Interviewer: How does the starting nanobody sit on its target, a dynein light chain from Clupeocephala?

The target sequence is MAETVDGKKEDADYKRVQSFPLIRHTDMPEEMRVETMELCVTACEKFASNNESAAKMIKESMDKKFGSSWHVVIGEGFGFEVSHEVKNLLYMFFGGSLAVCVWKCS

The starting nanobody is QLQLQESGPGLVKPSETLSLTCTVSGGSINSPGYFWGWIRQPPGKGLEWIGHIRHTGSARYEPSLENRVTISVDTSKNQFSLKLSSVTAADTAVYYCARINYYGDIDHRGQGTLVTVSS

Designer: It lies against a mostly helical face. The binder's Phe35, Trp49, His52 and Ile100 gather around the target's Phe20. CDR2 meets the target's acidic Glu38 and Glu45, while CDR3 reaches target Pro21 and the helix carrying Met37. Numbering is sequential along each chain, with no antibody scheme. All structures and outcomes here are computed, and none is measured.

Interviewer: What does lysine in place of Pro32 do in CDR1?

Designer: Predicted affinity is about level. Lysine rests against the target's Glu38 as proline does, but also comes near the like-charged target Lys65, which may offset any attraction. The pose shifts, and the starting design remains the template, the best so far on which each candidate builds.

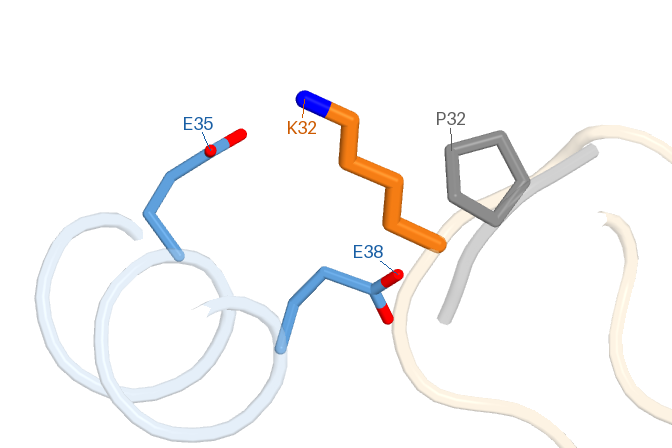
Lysine (new side chain, orange) in place of Pro32 (old side chain, gray), with target Glu35 and Glu38 in blue. Here and below, any dashes link polar atoms that lie close in one sampled model; the description keeps to bonds found in a majority of the models.

Interviewer: And glutamate in place of Gly104, in CDR3?

Designer: Predicted affinity falls sharply. Glycine only grazes the target's Arg16 and Phe20, yet with glutamate no reliable binding arrangement emerges. Those light contacts don't explain the loss; perhaps the loop needs glycine's flexibility or small size.

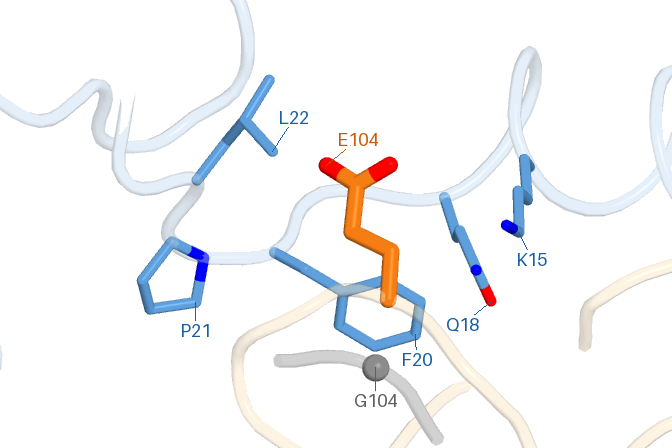
Glutamate in place of Gly104, with target Lys15, Phe20 and Pro21.

Interviewer: What about leucine in place of Tyr103 with serine in place of Gly104?

Designer: That candidate badly underperforms in silico and cannot be placed with confidence. Tyr103 hydrogen-bonds to the target's Glu30 and Arg33, which a leucine side chain cannot do. The glycine goes too, so either CDR3 replacement could be responsible.

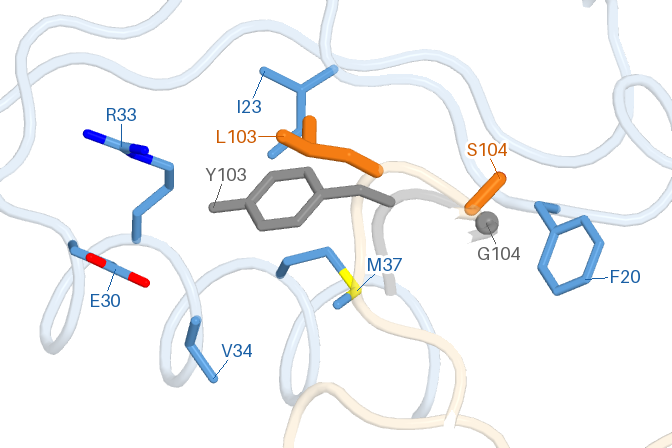
Leucine in place of Tyr103 and serine in place of Gly104, with target Phe20, Glu30 and Arg33.

Interviewer: How does phenylalanine in place of Asn101 fare?

Designer: It is predicted to bind about as tightly as the template. Either residue at this CDR3 position merely brushes the target's Phe20, so the ring apparently finds little to grip. The pose shifts, the binder's Tyr103 loses its hydrogen bond to target Arg33, and the replacement is not kept.

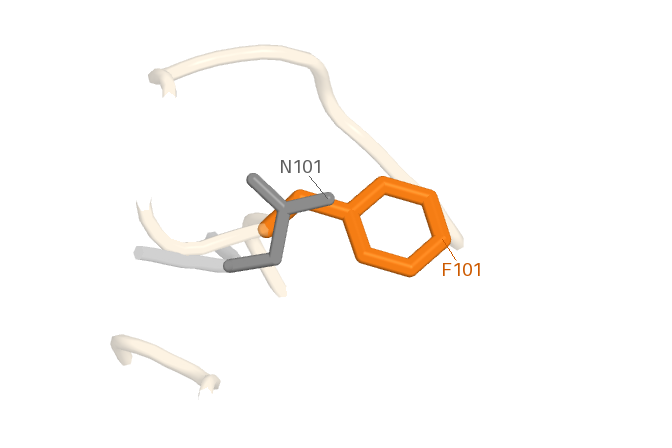
Phenylalanine in place of Asn101, with no target residue near enough to draw.

Interviewer: What comes of threonine in place of Arg54 with isoleucine in place of Gly104?

Designer: The pair is predicted to destabilize the complex greatly, leaving no dependable pose. Arg54, in CDR2, forms salt bridges with the target's Glu38 and Glu45, hydrogen-bonds to its Thr42 and lies against its Val41. Short, neutral threonine is unlikely to reproduce that, though losing Gly104 may also contribute.

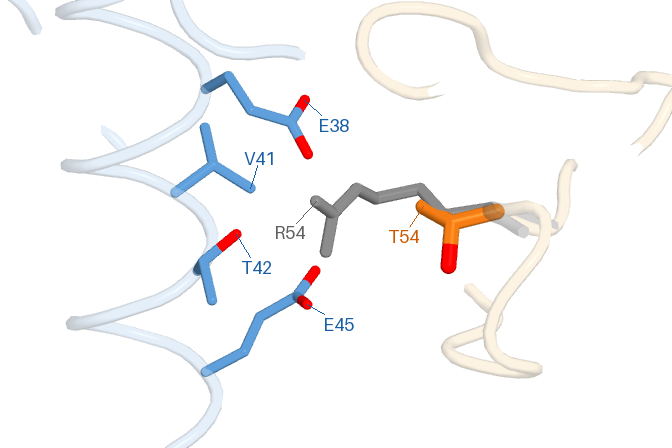
Threonine in place of Arg54, laid onto the earlier design's pose, with target Glu38, Val41, Thr42 and Glu45.

Interviewer: And tyrosine in place of Arg60, in CDR2?

Designer: Predicted affinity hardly moves. Arginine leans on the target's Ser19, whereas tyrosine meets its Phe20 and Pro21 and hydrogen-bonds to its Glu45. In the shifted pose, binder Tyr102 gains a backbone hydrogen bond with target Ile23, but binder Arg54 loses its bond to target Thr42. Gains and losses may cancel, and the template stays.

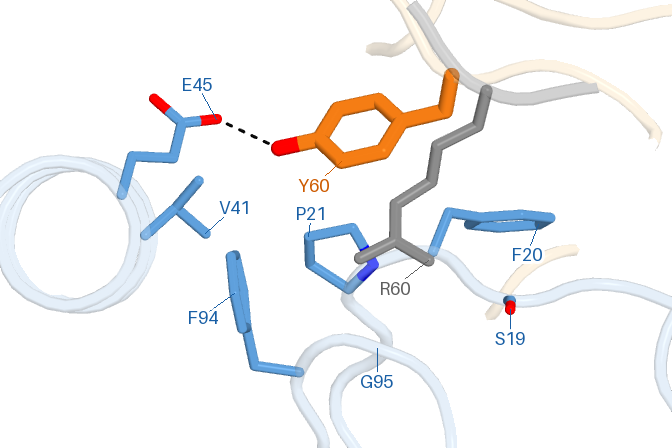
Tyrosine in place of Arg60, with target Ser19, Phe20, Pro21 and Glu45.

Interviewer: What about arginine in place of His55, in the same loop?

Designer: Predicted affinity rises. Histidine's hydrogen bond to the target's Glu38 becomes a salt bridge, plausibly because a long, positive side chain suits this acidic patch. The binder's Arg54 gives up its salt bridge to that glutamate, and Tyr102 its hydrogen bond, yet this candidate becomes the template.

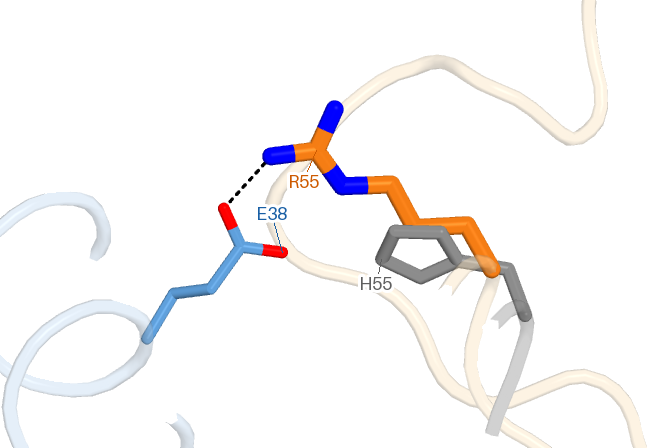
Arginine in place of His55, with target Glu38.

Interviewer: How do leucine in place of Tyr102 and tyrosine in place of Ile106 fare together in CDR3?

Designer: The modelled interface improves, and both carry forward. Leucine keeps contact with the target's Pro21, Met37 and Glu38 and trades its Val41 for Val34, so it may fit this largely nonpolar patch more neatly. Tyr106 skims target Arg16, whereas isoleucine has no lasting contact. The pose shifts too, with binder His52 gaining a hydrogen bond to target Ser19. Neither replacement can take the credit alone.

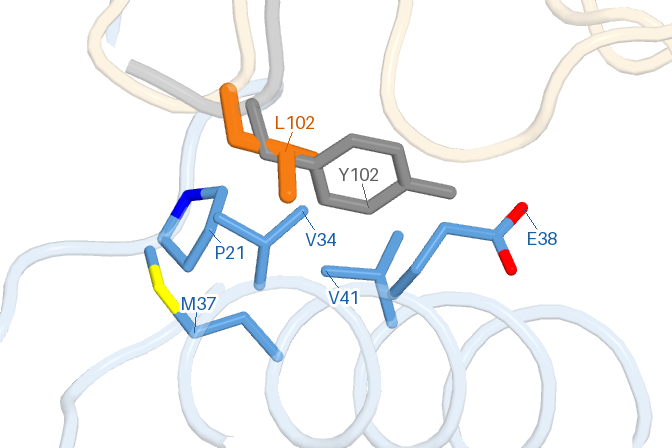
Leucine in place of Tyr102, with target Pro21, Val34, Met37, Glu38 and Val41.

Interviewer: And lysine in place of Arg54 with leucine in place of Asn101?

Designer: This candidate is predicted to bind far more weakly, with no trustworthy pose. In the current template, Arg54 again bridges the target's Glu38 and Glu45 while bonding to its Thr42. Lysine keeps the charge but lacks the broad guanidinium group that probably spans those partners. The replacement at position 101 may share the blame.

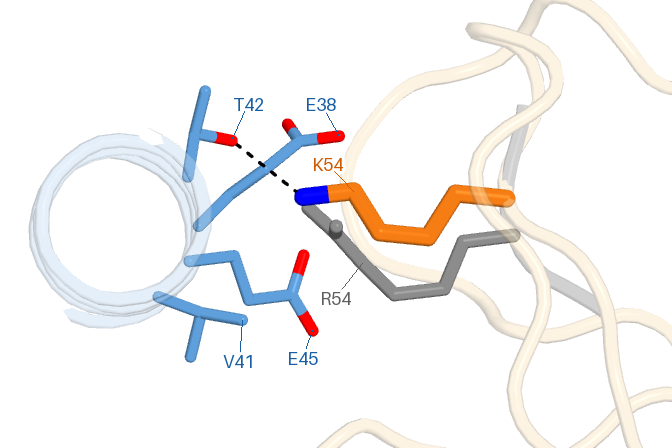
Lysine in place of Arg54, with target Glu38, Val41, Thr42 and Glu45.

Interviewer: What does tyrosine in place of Arg60 do on this template?

Designer: Here it is predicted to stabilize the complex, and it is kept. Arginine now only skirts the target's Lys15, Gln18 and Ser19. Tyrosine settles against that serine and hydrogen-bonds to target Glu45. Binder His52 loses its packing on the serine, but this time Arg54 keeps its contacts, which may be why the same replacement fares differently.

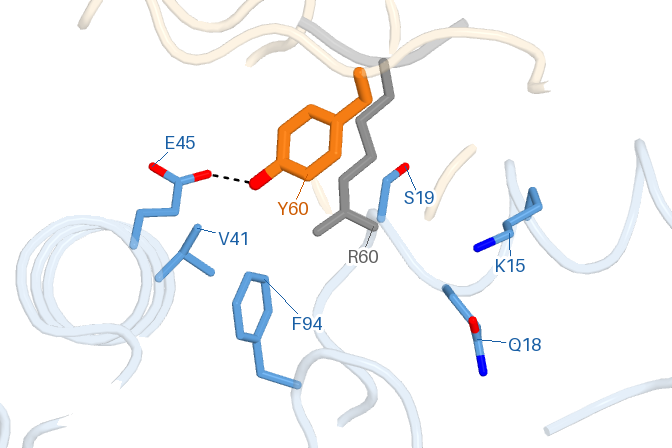
Tyrosine in place of Arg60, with target Lys15, Gln18, Ser19 and Glu45.

Interviewer: What about asparagine in place of Arg54?

Designer: Predicted affinity falls steeply, and no convincing pose remains. This single replacement isolates the arginine's importance. Asparagine can form hydrogen bonds, but presumably lacks the reach and charge to engage the target's Glu38 and Glu45 together.

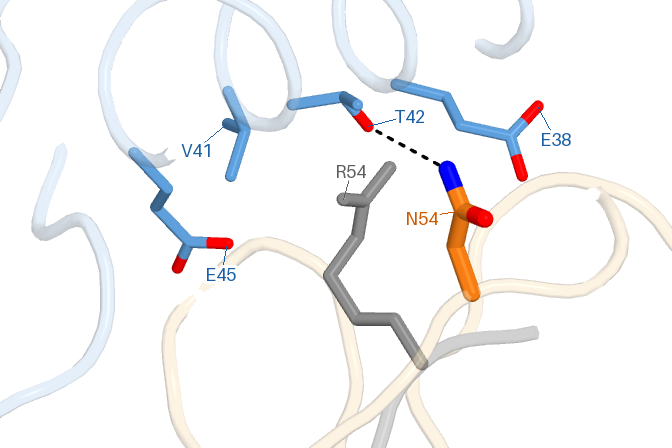
Asparagine in place of Arg54, with target Glu38, Val41, Thr42 and Glu45.

Interviewer: And tryptophan in place of Leu102?

Designer: It underperforms the template in silico. Tryptophan still meets the target's Pro21, Met37 and Glu38, but like the original tyrosine it touches Val41 instead of Val34. The binder's Tyr103 also loses contact with target Met37. A bulky ring seems to suit this patch less well than leucine, which stays.

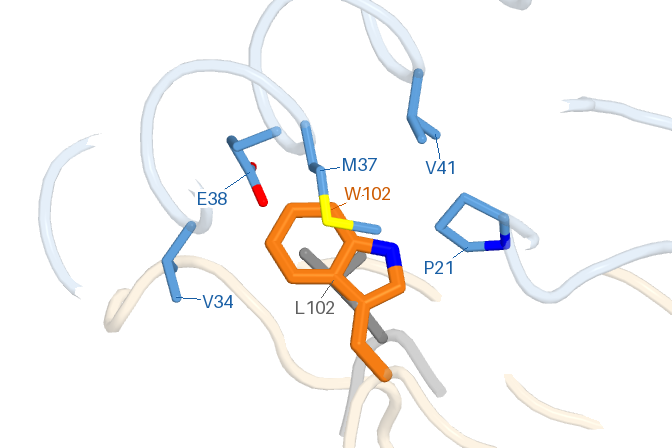
Tryptophan in place of Leu102, with target Pro21, Val34, Met37, Glu38 and Val41.

Interviewer: What comes of proline in place of Arg55 with glycine in place of Leu102?

Designer: The modelled interface deteriorates severely, and the nanobody sits differently. Proline makes no lasting contact, so the salt bridge to target Glu38 disappears. Glycine forms a backbone hydrogen bond with target Ile23 but gives up leucine's nonpolar packing. Both losses probably matter, though their shares cannot be separated.

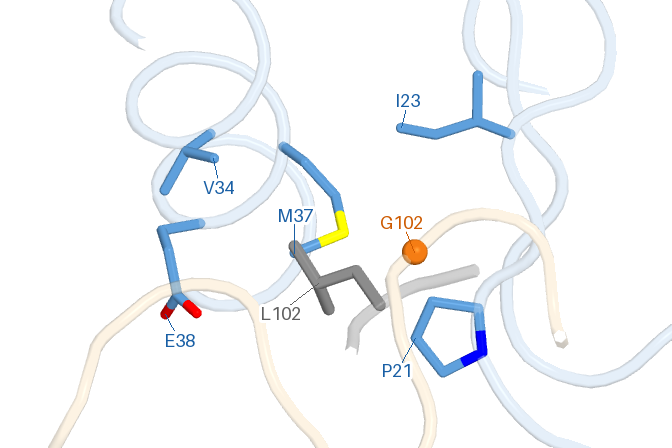
Glycine in place of Leu102, with target Pro21, Ile23, Val34 and Met37.

Interviewer: How does isoleucine in place of Arg54 fare?

Designer: Binding is predicted to be much weaker, and the nanobody finds no well-defined position. Isoleucine could in principle pack against the target's Val41, but it offers nothing to the neighbouring Glu38, Thr42 and Glu45. Nonpolar bulk appears to be no substitute for arginine's polar network.

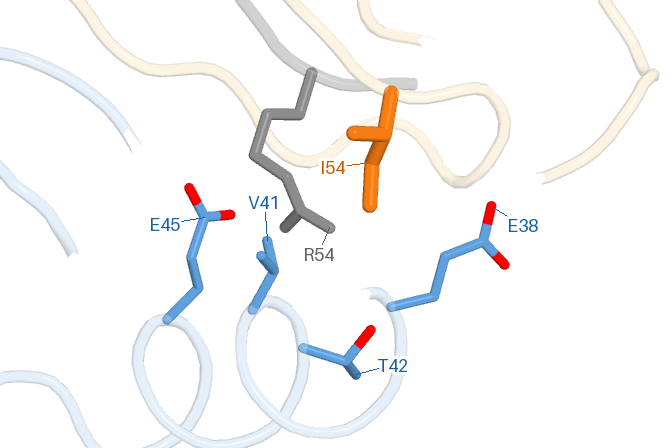
Isoleucine in place of Arg54, with target Glu38, Val41, Thr42 and Glu45.

Interviewer: And aspartate in place of Gly33, in CDR1, with isoleucine in place of Tyr60?

Designer: Together they are predicted to destabilize the complex strongly, leaving its arrangement uncertain. Gly33 lightly touches the target's Val34 and Glu38, so aspartate could bring like charges together. Isoleucine cannot make tyrosine's hydrogen bond to target Glu45. Either or both could account for the result.

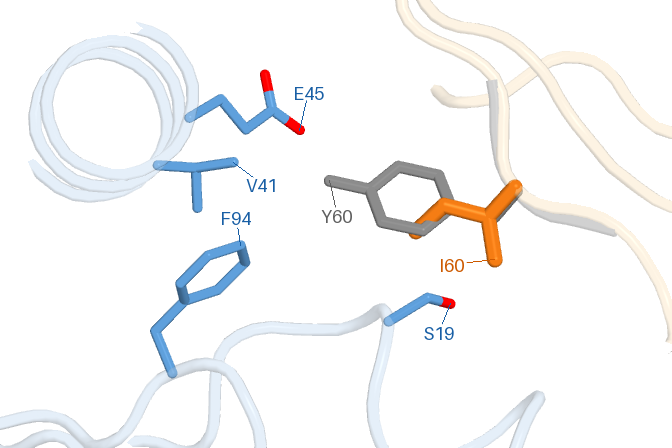
Isoleucine in place of Tyr60, laid onto the earlier design's pose, with target Ser19, Val41, Glu45 and Phe94.

Interviewer: What about asparagine in place of Pro32 with tryptophan in place of Tyr106?

Designer: Predicted affinity falls, so neither is kept. Asparagine preserves proline's contact with the target's Glu38. Tryptophan loses tyrosine's light touch on target Arg16, and the backbone of binder Gly104 loses its hydrogen bond to that arginine. This suggests a disturbed CDR3, although neither replacement is isolated.

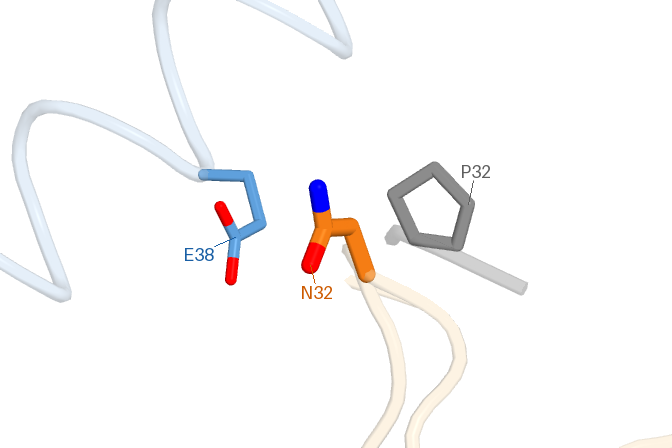
Asparagine in place of Pro32, with target Glu38.

Interviewer: And histidine in place of Phe35, in CDR1?

Designer: That candidate is predicted to bind more weakly. Histidine still lies against the target's Phe20, but a smaller, more polar ring is probably a poorer partner. Binder Arg54 also gains a hydrogen bond to the backbone of target Ser19 while losing its salt bridge to target Glu38 and its bond to Thr42. Phenylalanine stays.

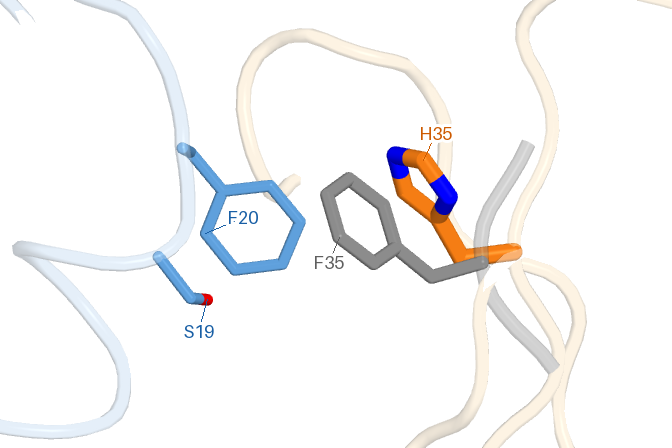
Histidine in place of Phe35, with target Ser19 and Phe20.

Interviewer: Which design is best overall?

Designer: The one with arginine in place of His55, tyrosine in place of Arg60, leucine in place of Tyr102 and tyrosine in place of Ile106. It far outperforms the starting design in silico, and its interface is predicted with confidence.

Its sequence is QLQLQESGPGLVKPSETLSLTCTVSGGSINSPGYFWGWIRQPPGKGLEWIGHIRRTGSAYYEPSLENRVTISVDTSKNQFSLKLSSVTAADTAVYYCARINLYGDYDHRGQGTLVTVSS

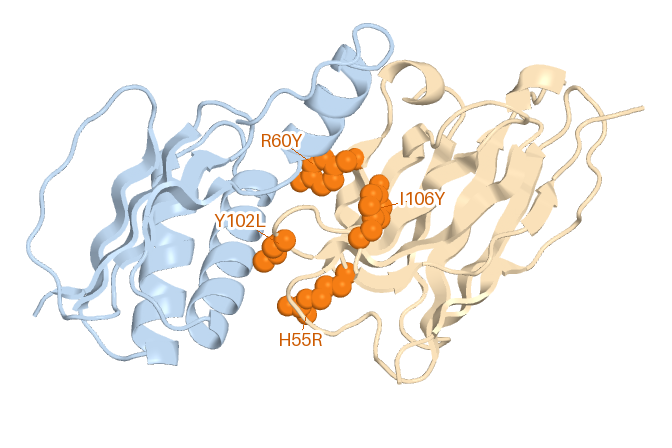
The whole final complex, with the target pale blue, the binder pale orange and side chains that differ from the start as orange spheres.

Interviewer: What does this target want from a binder?

Designer: The predictions favor positive charge and hydrogen-bond donors facing the target's Glu38 and Glu45. The binder's Arg54 is central, spanning both and bonding to target Thr42. Binder Arg55 adds a salt bridge to the first glutamate, while Ser58 and Tyr60 hydrogen-bond to the second, although that tyrosine helps only on the later template.

They also favor nonpolar packing of suitable size: binder Phe35 and Ile100 against target Phe20, and a medium-sized leucine at 102 against target Pro21, Val34 and Met37. Around these, binder His52 hydrogen-bonds to target Ser19, Tyr103 to target Glu30, and the Gly104 backbone to target Arg16.

The replacements to avoid are those that remove Arg54 or Gly104, since every candidate lacking either is predicted to bind far more weakly. Tryptophan at 102 and histidine at 35 are also disfavored. Proline at 55, glycine at 102, aspartate at 33 and isoleucine at 60 look risky, though that evidence comes only from paired replacements.